User: The target is a STAS domain protein from Roseimaritima. Its site is a group of helices and neighbouring loops, and the binder is a helical minibinder of 76 residues.

Target sequence: MATELSDRVEFSTLGSQLVAKLMDARIVSGRVATQIRERLTTALDRQGSAVRSVRIDLACVEMIGSAGLNELIGFRTRARGQGMTVELTDAQPQVREVLIMTRLDRVFDVPDVFHEEDQTS

Starting binder: SEEEARKARYMAKFEEILLKIATSIAMTPYFFRKALETGSKGNKKMYFEDAIMSAQNLQKAIKELIEHLKKVRAEN

Predicted starting complex, target first:
């Protein structure tokens, strides 16, 4: 008997980084997107001060729609409010196309954090 | 200062909502185009539904923007 349901997000830690692997192949429905956001938020809020960034691993994700993207945006706002950066990694070609088209590849890729407030304001 | 932190939180939320609006604007025609270009009836229906959901998310984000502006106005 599987007493634990398959998780939508698989968590691990790599140094000071929380790694969150999204397990769904399609993140298009609002229900799936909300459940992922809830798992991400719970994990984020449980982190101690040693965690400085979050990596969201998209290797399993074959398609993501506006609901999924919007929940990741909301998660990013919460994480940044706690002083943590969020990056997206390992996007498949079609998902990478979506990230580029929506310009979210620039939003989640923030290599020059100390200058961003001066440039974006 | 506490006042500067408060203004920063207002702006962070404002910018988050604008990102959601921009994303939904981009994704709606993306799925609409895929629906028109796809020959499979099953996939065509799926992409139309995806486009409709994206448009609904745009509507929701616009409502969020209006409510945020009203809230900030009321607090200042």
């Amino acid at each position: 008997m599987a007493t634990e349901l398959s998780d939508r997000v698989e968590f691990s830690t790599l140094g000071s980084q929380l790694v969150a692997k999204l397990m769904d192949a399609r993140i298009v429905s609002g229900r799936v997107a909300t459940q992922i956001r809830e798992r991400l938020t719970t994990a984020l809020d449980r982190q101690g001060s040693a965690v400085r960034s979050v990596r969201i691993d998209l290797a399993c994700v074959e398609m993501i729609g506006s609901a999924g993207l919007n929940e990741l945006i909301g998660f990013r706002t919460r994480a940044r409010g706690q002083g943590m950066t969020v990056e997206l990694t390992d996007a498949q070609p079609q998902v990478r196309e979506v990230l580029i088209m929506t310009r979210l590849d620039r939003v989640f890729d923030v290599p020059d954090v100390f200058h961003e407030e001066d440039q974006t304001s | 200062s506490e006042e500067e932190a408060r203004k920063a939180r207002y702006m962070a939320k404002f910018e988050e909502i604008l990102l959601k609006i921009a994303t939904s604007i981009a994704m709606t025609p993306y799925f609409f185009r895929k629906a028109l270009e796809t020959g499979s009836k099953g996939n065509k229906k799926m992409y139309f539904e995806d486009a409709i959901m994206s448009a609904q998310n745009l509507q929701k984000a616009i409502k969020e923007l209006i409510e945020h502006l009203k809230k900030v106005r009321a607090e200042n």

How do they meet?

Expert: The binder's first helix lies along a largely hydrophobic surface, while its second reaches the target's Arg26, Val28 and Ser66. Every structure and outcome here is computed, and none comes from an experiment.

User: Binder Asp50 forms a salt bridge with target Arg26 and touches Val28. Does aspartate 50 to lysine improve predicted affinity?

Expert: No, predicted affinity is far poorer. Lysine touches target Val28 and Met63 but puts a positive charge beside Arg26, which probably repels it.

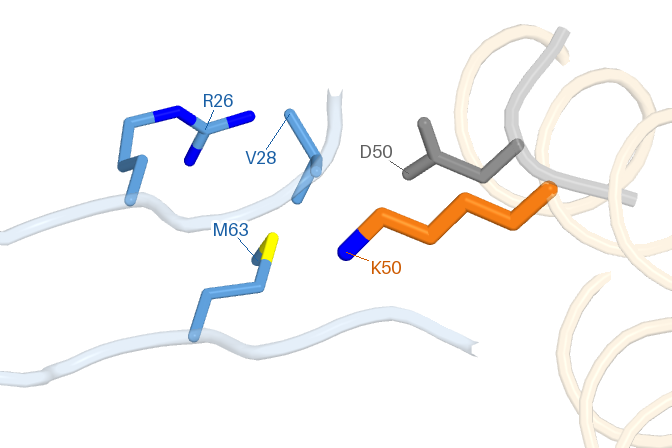
Aspartate 50 to lysine, with the old side chain gray, the new one orange, and target Arg26, Val28 and Met63 blue. Only one of the repeated predictions is pictured each time, with dashes for its possible hydrogen bonds; the description keeps to bonds found in a majority of the models.

User: Binder Glu16 rests against target Gly74 and hydrogen-bonds to Thr77. Weaker or stronger with glutamate 16 to tyrosine?

Expert: Weaker, in the prediction. The ring lies against target Ile73 and Gly74, apparently a poor exchange for the hydrogen bond.

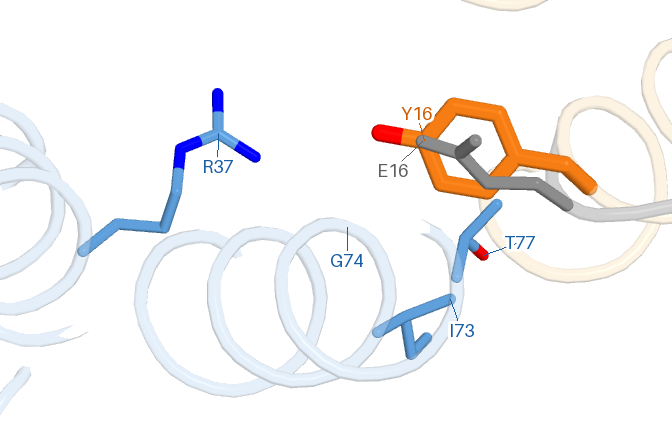
Glutamate 16 to tyrosine, with target Ile73, Gly74 and Thr77.

User: Binder Asn57 hydrogen-bonds to target Ser66. True or false: asparagine 57 to aspartate boosts predicted affinity.

Expert: True, and this mutant becomes the running best. Aspartate keeps that bond, nestles against target Ser66 and Ala67, and hydrogen-bonds to the Ala67 backbone. These residues begin a helix, where a negative charge is likely welcome.

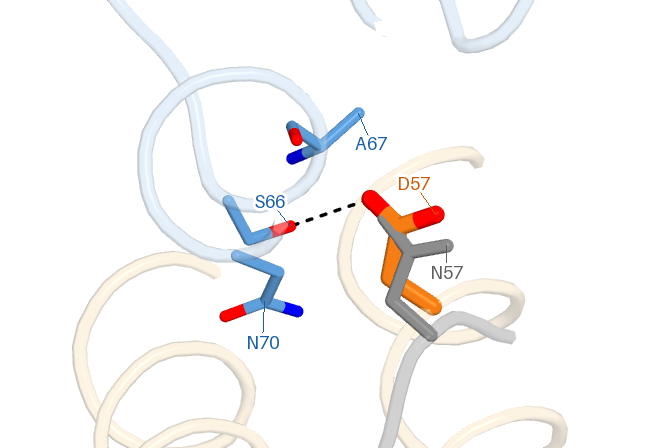
Asparagine 57 to aspartate, with target Ser66 and Ala67.

User: Binder Tyr30 covers target Met63, Val98 and Met101. Is tyrosine 30 to asparagine beneficial?

Expert: No, it is predicted to be very detrimental. Asparagine reaches only Met101, suggesting that this hydrophobic patch needs a large side chain.

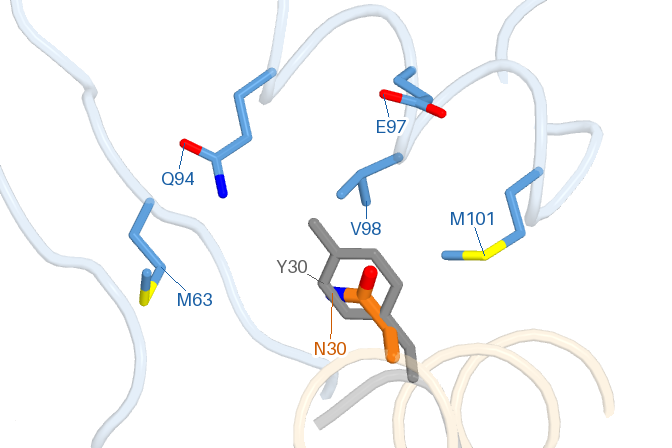
Tyrosine 30 to asparagine, with target Met63, Val98 and Met101.

User: One mutant combines glutamate 16 to aspartate, alanine 26 to isoleucine, methionine 27 to phenylalanine and phenylalanine 31 to leucine. On the target, the alanine grazes Met101 and Thr102, the methionine's neighbours include Leu69 and Val98, and the phenylalanine meets Met63 and Gly65. Does it bind better?

Expert: No, modelled binding is much worse. Binder Asp16 gains a salt bridge to target Arg76, Ile26 sits more snugly and Phe27 keeps methionine's partners, but Leu31 loses both of the ring's contacts. No single edit can be blamed.

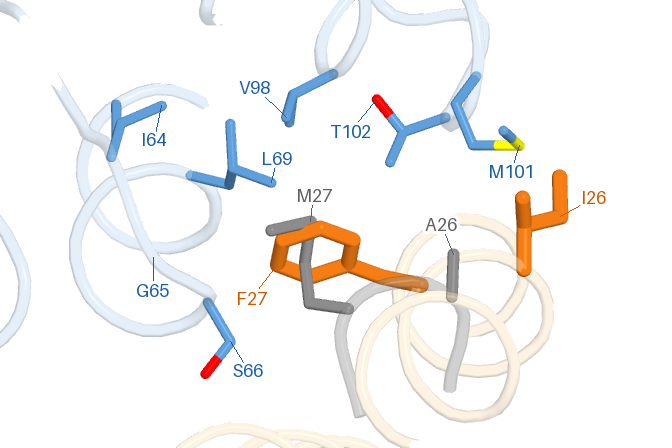
Methionine 27 to phenylalanine and alanine 26 to isoleucine, with target Leu69, Val98, Met101 and Thr102.

User: Binder Lys20 lies along target Asn70 and Ile73. Evaluate lysine 20 to valine.

Expert: Computed affinity falls sharply. Valine keeps both neighbours, though binder Asp57 loses its packing against target Ser66 and Ala67. Valine branches near the backbone, which may suit this helix poorly.

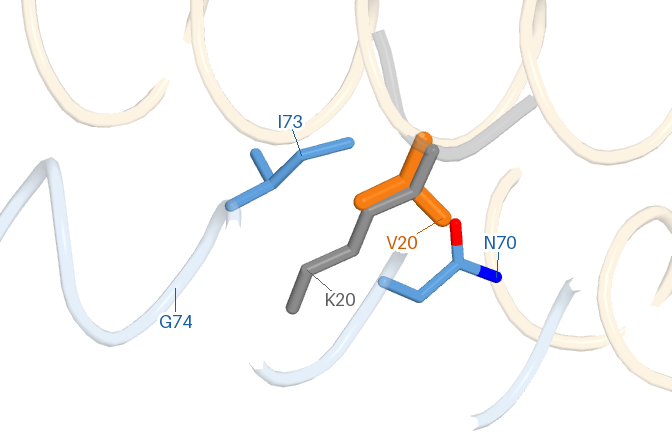
Lysine 20 to valine, with target Asn70 and Ile73.

User: Binder Ser24 hydrogen-bonds to target Asn70, while binder Lys34 has no lasting contact. Do glutamate 16 to glycine, serine 24 to phenylalanine, lysine 34 to arginine and aspartate 50 to leucine together beat the running best?

Expert: No, predicted affinity is poorer. On the target, phenylalanine meets Ser66 and Asn70, arginine pairs with Glu97, and leucine touches Val28 and Met63. Losing the polar bonds to Thr77, Asn70 and Arg26 may outweigh this, but the edits' effects are entangled.

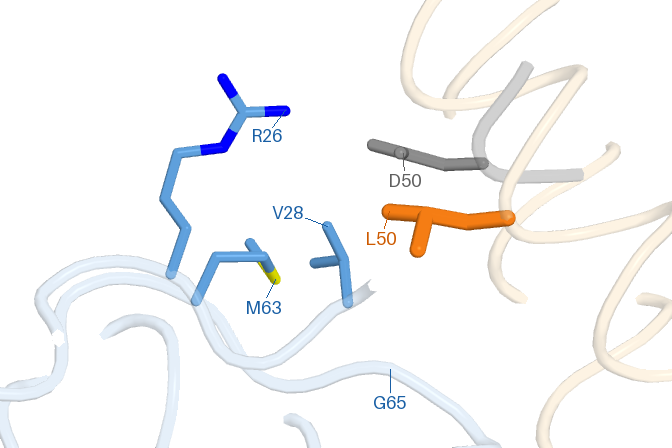
Aspartate 50 to leucine, with target Arg26, Val28 and Met63.

User: Binder Met53 touches target Ser29. Weaker or stronger with methionine 53 to lysine, glutamate 16 to lysine, alanine 26 to glycine and lysine 34 to histidine?

Expert: Far weaker, by prediction. The mutant cannot be placed reliably on the target, so its contacts offer no explanation.

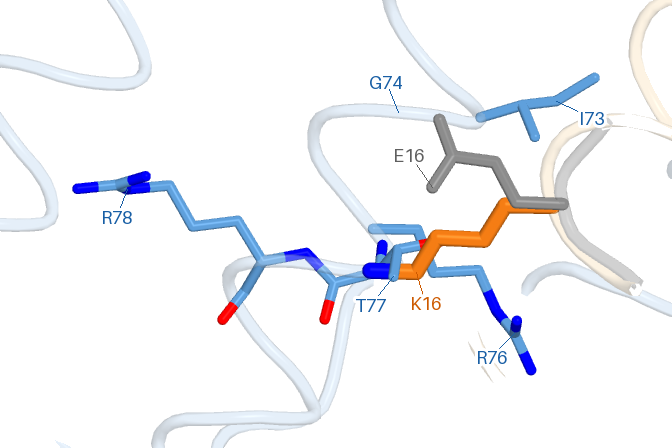
Glutamate 16 to lysine, overlaid on the earlier design's pose, with target Arg76, Thr77 and Arg78.

User: Binder Ala26 brushes target Met101 and Thr102. True or false: alanine 26 to glycine alone boosts affinity.

Expert: False; expected affinity goes down. Glycine only grazes Met101, and its flexibility may loosen the helix.

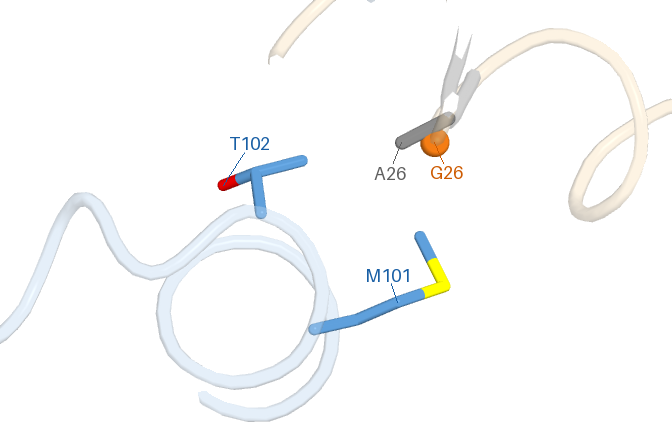
Alanine 26 to glycine, with target Met101 and Thr102.

User: Binder Ser54, on the second helix, just reaches target Ser66. Is serine 54 to glutamate beneficial?

Expert: No, it is predicted to be inconsequential, so serine stays. Glutamate hydrogen-bonds to Ser66's side chain and backbone, but contacts with target Thr77 and Val107 disappear, perhaps cancelling the gain.

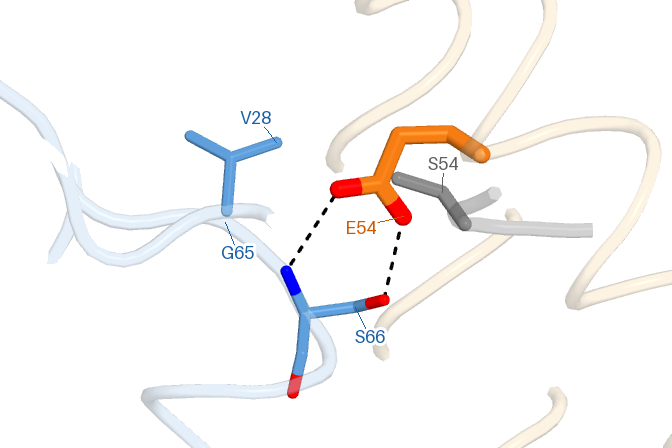
Serine 54 to glutamate, with target Gly65 and Ser66.

User: At that same light contact, does serine 54 to threonine improve binding?

Expert: No, modelled binding is much worse. Threonine rests against target Ser66, which does not explain the drop. Its branched shape may fit this helical position badly.

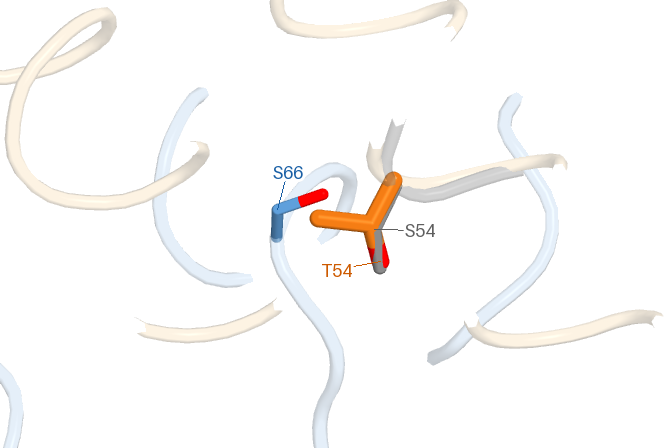
Serine 54 to threonine, with target Ser66.

User: Evaluate alanine 26 to phenylalanine, where the binder skims target Met101 and Thr102.

Expert: Predicted affinity decreases. The ring engages only Thr102. Since glycine also loses, alanine seems a good size here.

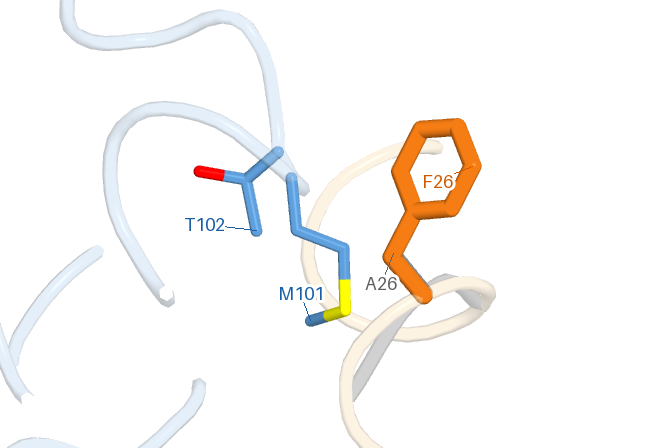
Alanine 26 to phenylalanine, with target Met101 and Thr102.

User: Binder Asp50 still pairs with target Arg26 and touches Val28. Does aspartate 50 to leucine alone beat the running best?

Expert: Yes, computed affinity is better, and Leu50 joins Asp57 in the running best. Leucine gives up the salt bridge and keeps target Val28, so hydrophobic contact seems to serve better here. The earlier loss with this edit probably involves its companions.

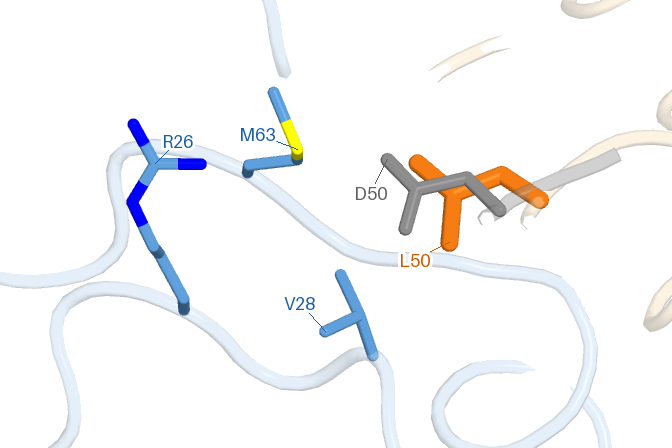
Aspartate 50 to leucine, with target Arg26, Val28 and Met63.

User: Binder Leu50 now leans on target Val28. Weaker or stronger with leucine 50 to isoleucine?

Expert: Weaker, in the prediction. Isoleucine touches target Val28 and Met63, but binder Ser24 loses its hydrogen bond to target Asn70. The different branching may shift how the binder sits.

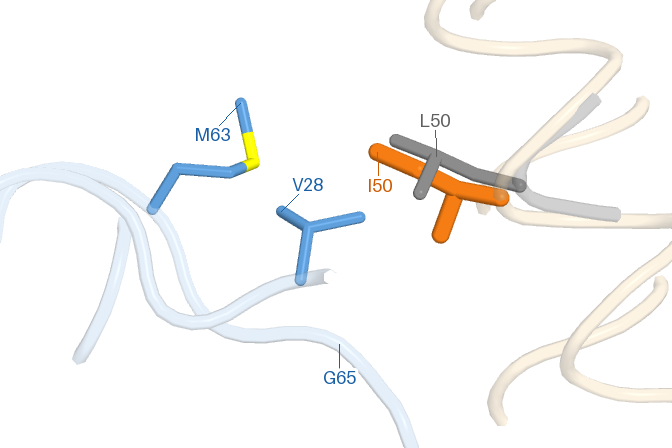
Leucine 50 to isoleucine, with target Val28 and Met63.

User: Binder Ala12 hardly reaches target Thr77. True or false: alanine 12 to aspartate boosts affinity.

Expert: False; predicted affinity stays level, and alanine remains. Aspartate only brushes target Thr77 and Arg80, probably too peripherally to matter.

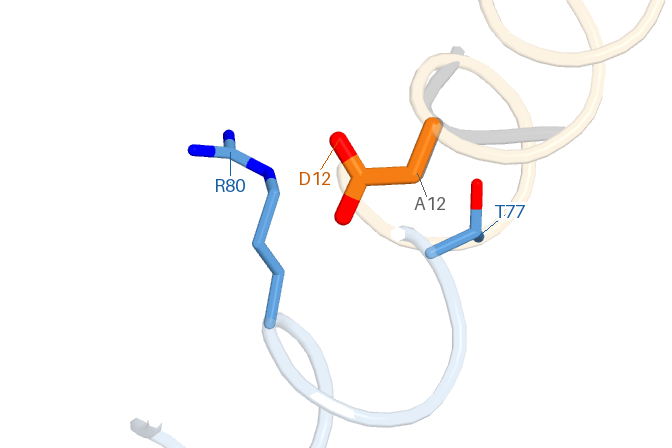
Alanine 12 to aspartate, with target Thr77 and Arg80.

User: Consider leucine 19 to glutamine, lysine 20 to arginine, serine 24 to glutamine and phenylalanine 31 to isoleucine. On the target, the leucine touches Ile73 and Val107, the lysine and serine meet Asn70, and the phenylalanine touches Gly65. Is the combination beneficial?

Expert: No, it is predicted to be highly detrimental, and no dependable binding arrangement emerges. Making a hydrophobic contact polar at binder position 19 could contribute, but that edit is not isolated.

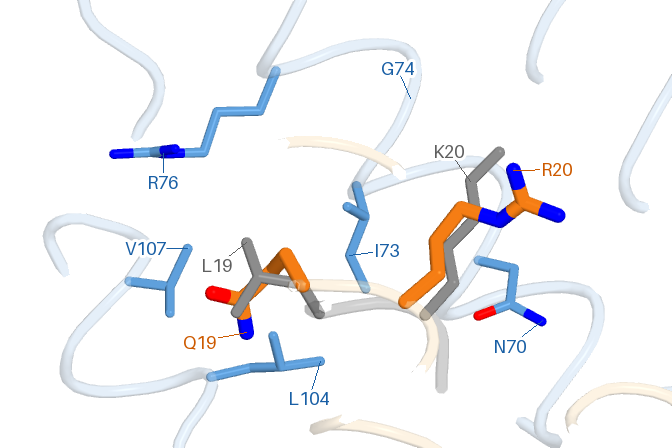
Leucine 19 to glutamine and lysine 20 to arginine, with target Asn70, Ile73 and Val107.

User: Take tyrosine 10 to asparagine, proline 29 to glycine, phenylalanine 31 to tryptophan and leucine 36 to methionine. Of these first-helix residues, only the phenylalanine steadily touches the target, at Gly65. Does this mutant bind better?

Expert: Yes, modelled binding goes up, and all four edits enter the running best. Tryptophan lies against target Met63, while the other three make no lasting contact. Binder Leu19, Thr23 and Ala26 gain packing with target Leu104, Ile73 and Met101, respectively. The larger ring or the removal of a helical proline may help, but the credit belongs to the set.

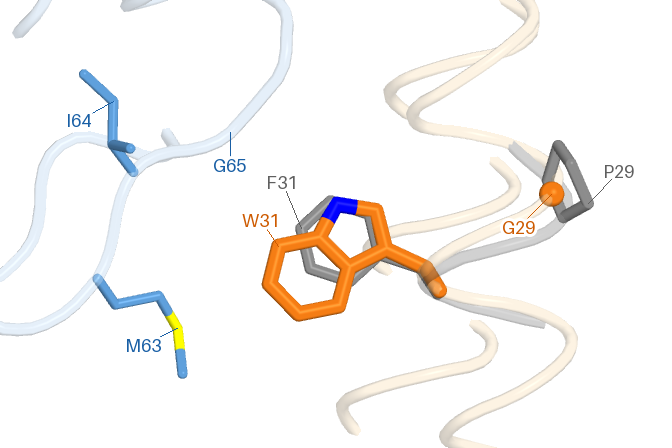
Phenylalanine 31 to tryptophan and proline 29 to glycine, with target Met63, Ile64 and Gly65.

User: Binder Ser54 now hydrogen-bonds to target Ser66. Evaluate serine 54 to glycine.

Expert: There is no discernible effect on predicted affinity, so serine stays. Glycine scarcely reaches Ser66, suggesting that this bond is dispensable.

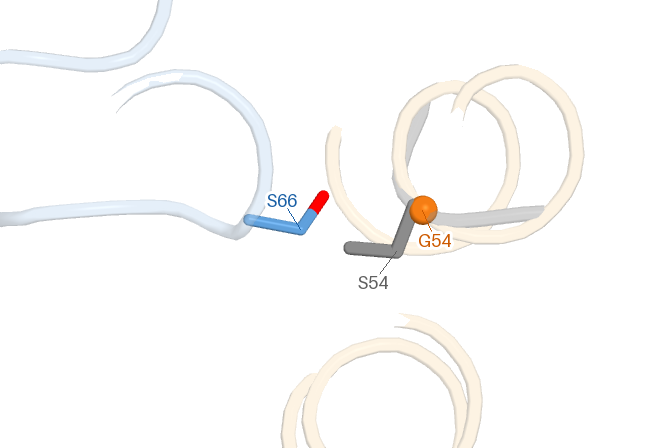
Serine 54 to glycine, with target Ser66.

User: Which design is best overall?

Expert: The one carrying Asn10, Gly29, Trp31, Met36, Leu50 and Asp57. It is predicted to bind far better than the start, with a confidently modelled interface.

Final binder: SEEEARKARNMAKFEEILLKIATSIAMTGYWFRKAMETGSKGNKKMYFELAIMSAQDLQKAIKELIEHLKKVRAEN

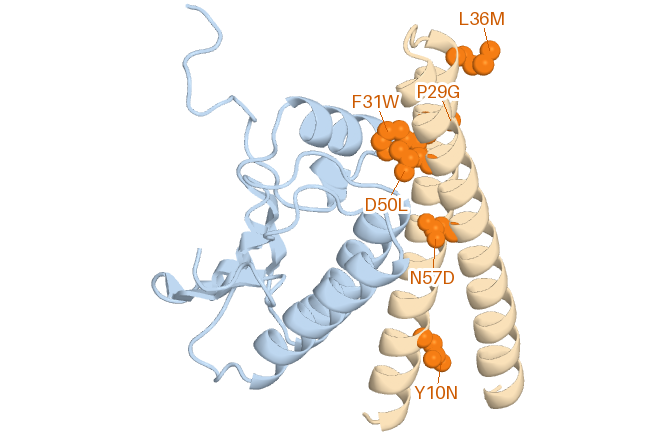
The final complex, with the target pale blue, the binder pale orange and side chains that differ from the start as orange spheres.

User: What does this target want from a binder?

Expert: The predictions favor a largely hydrophobic first-helix face, with Leu19, Thr23, Met27, Tyr30 and Trp31 covering the target from Val107 and Ile73 across to Met101 and Met63. That helix does best with a large ring at 30, alanine at 26, lysine at 20, and glutamate at 16 bonding to target Thr77. On the second helix, they favor aspartate at 57 against target Ser66 and Ala67, and leucine at 50 against target Val28.

They disfavor a positive charge beside target Arg26, a small polar residue at binder position 30, and either glycine or a bulky ring at 26. Side chains branching near the backbone also fare poorly at binder positions 20, 50 and 54, even when they keep their local contacts.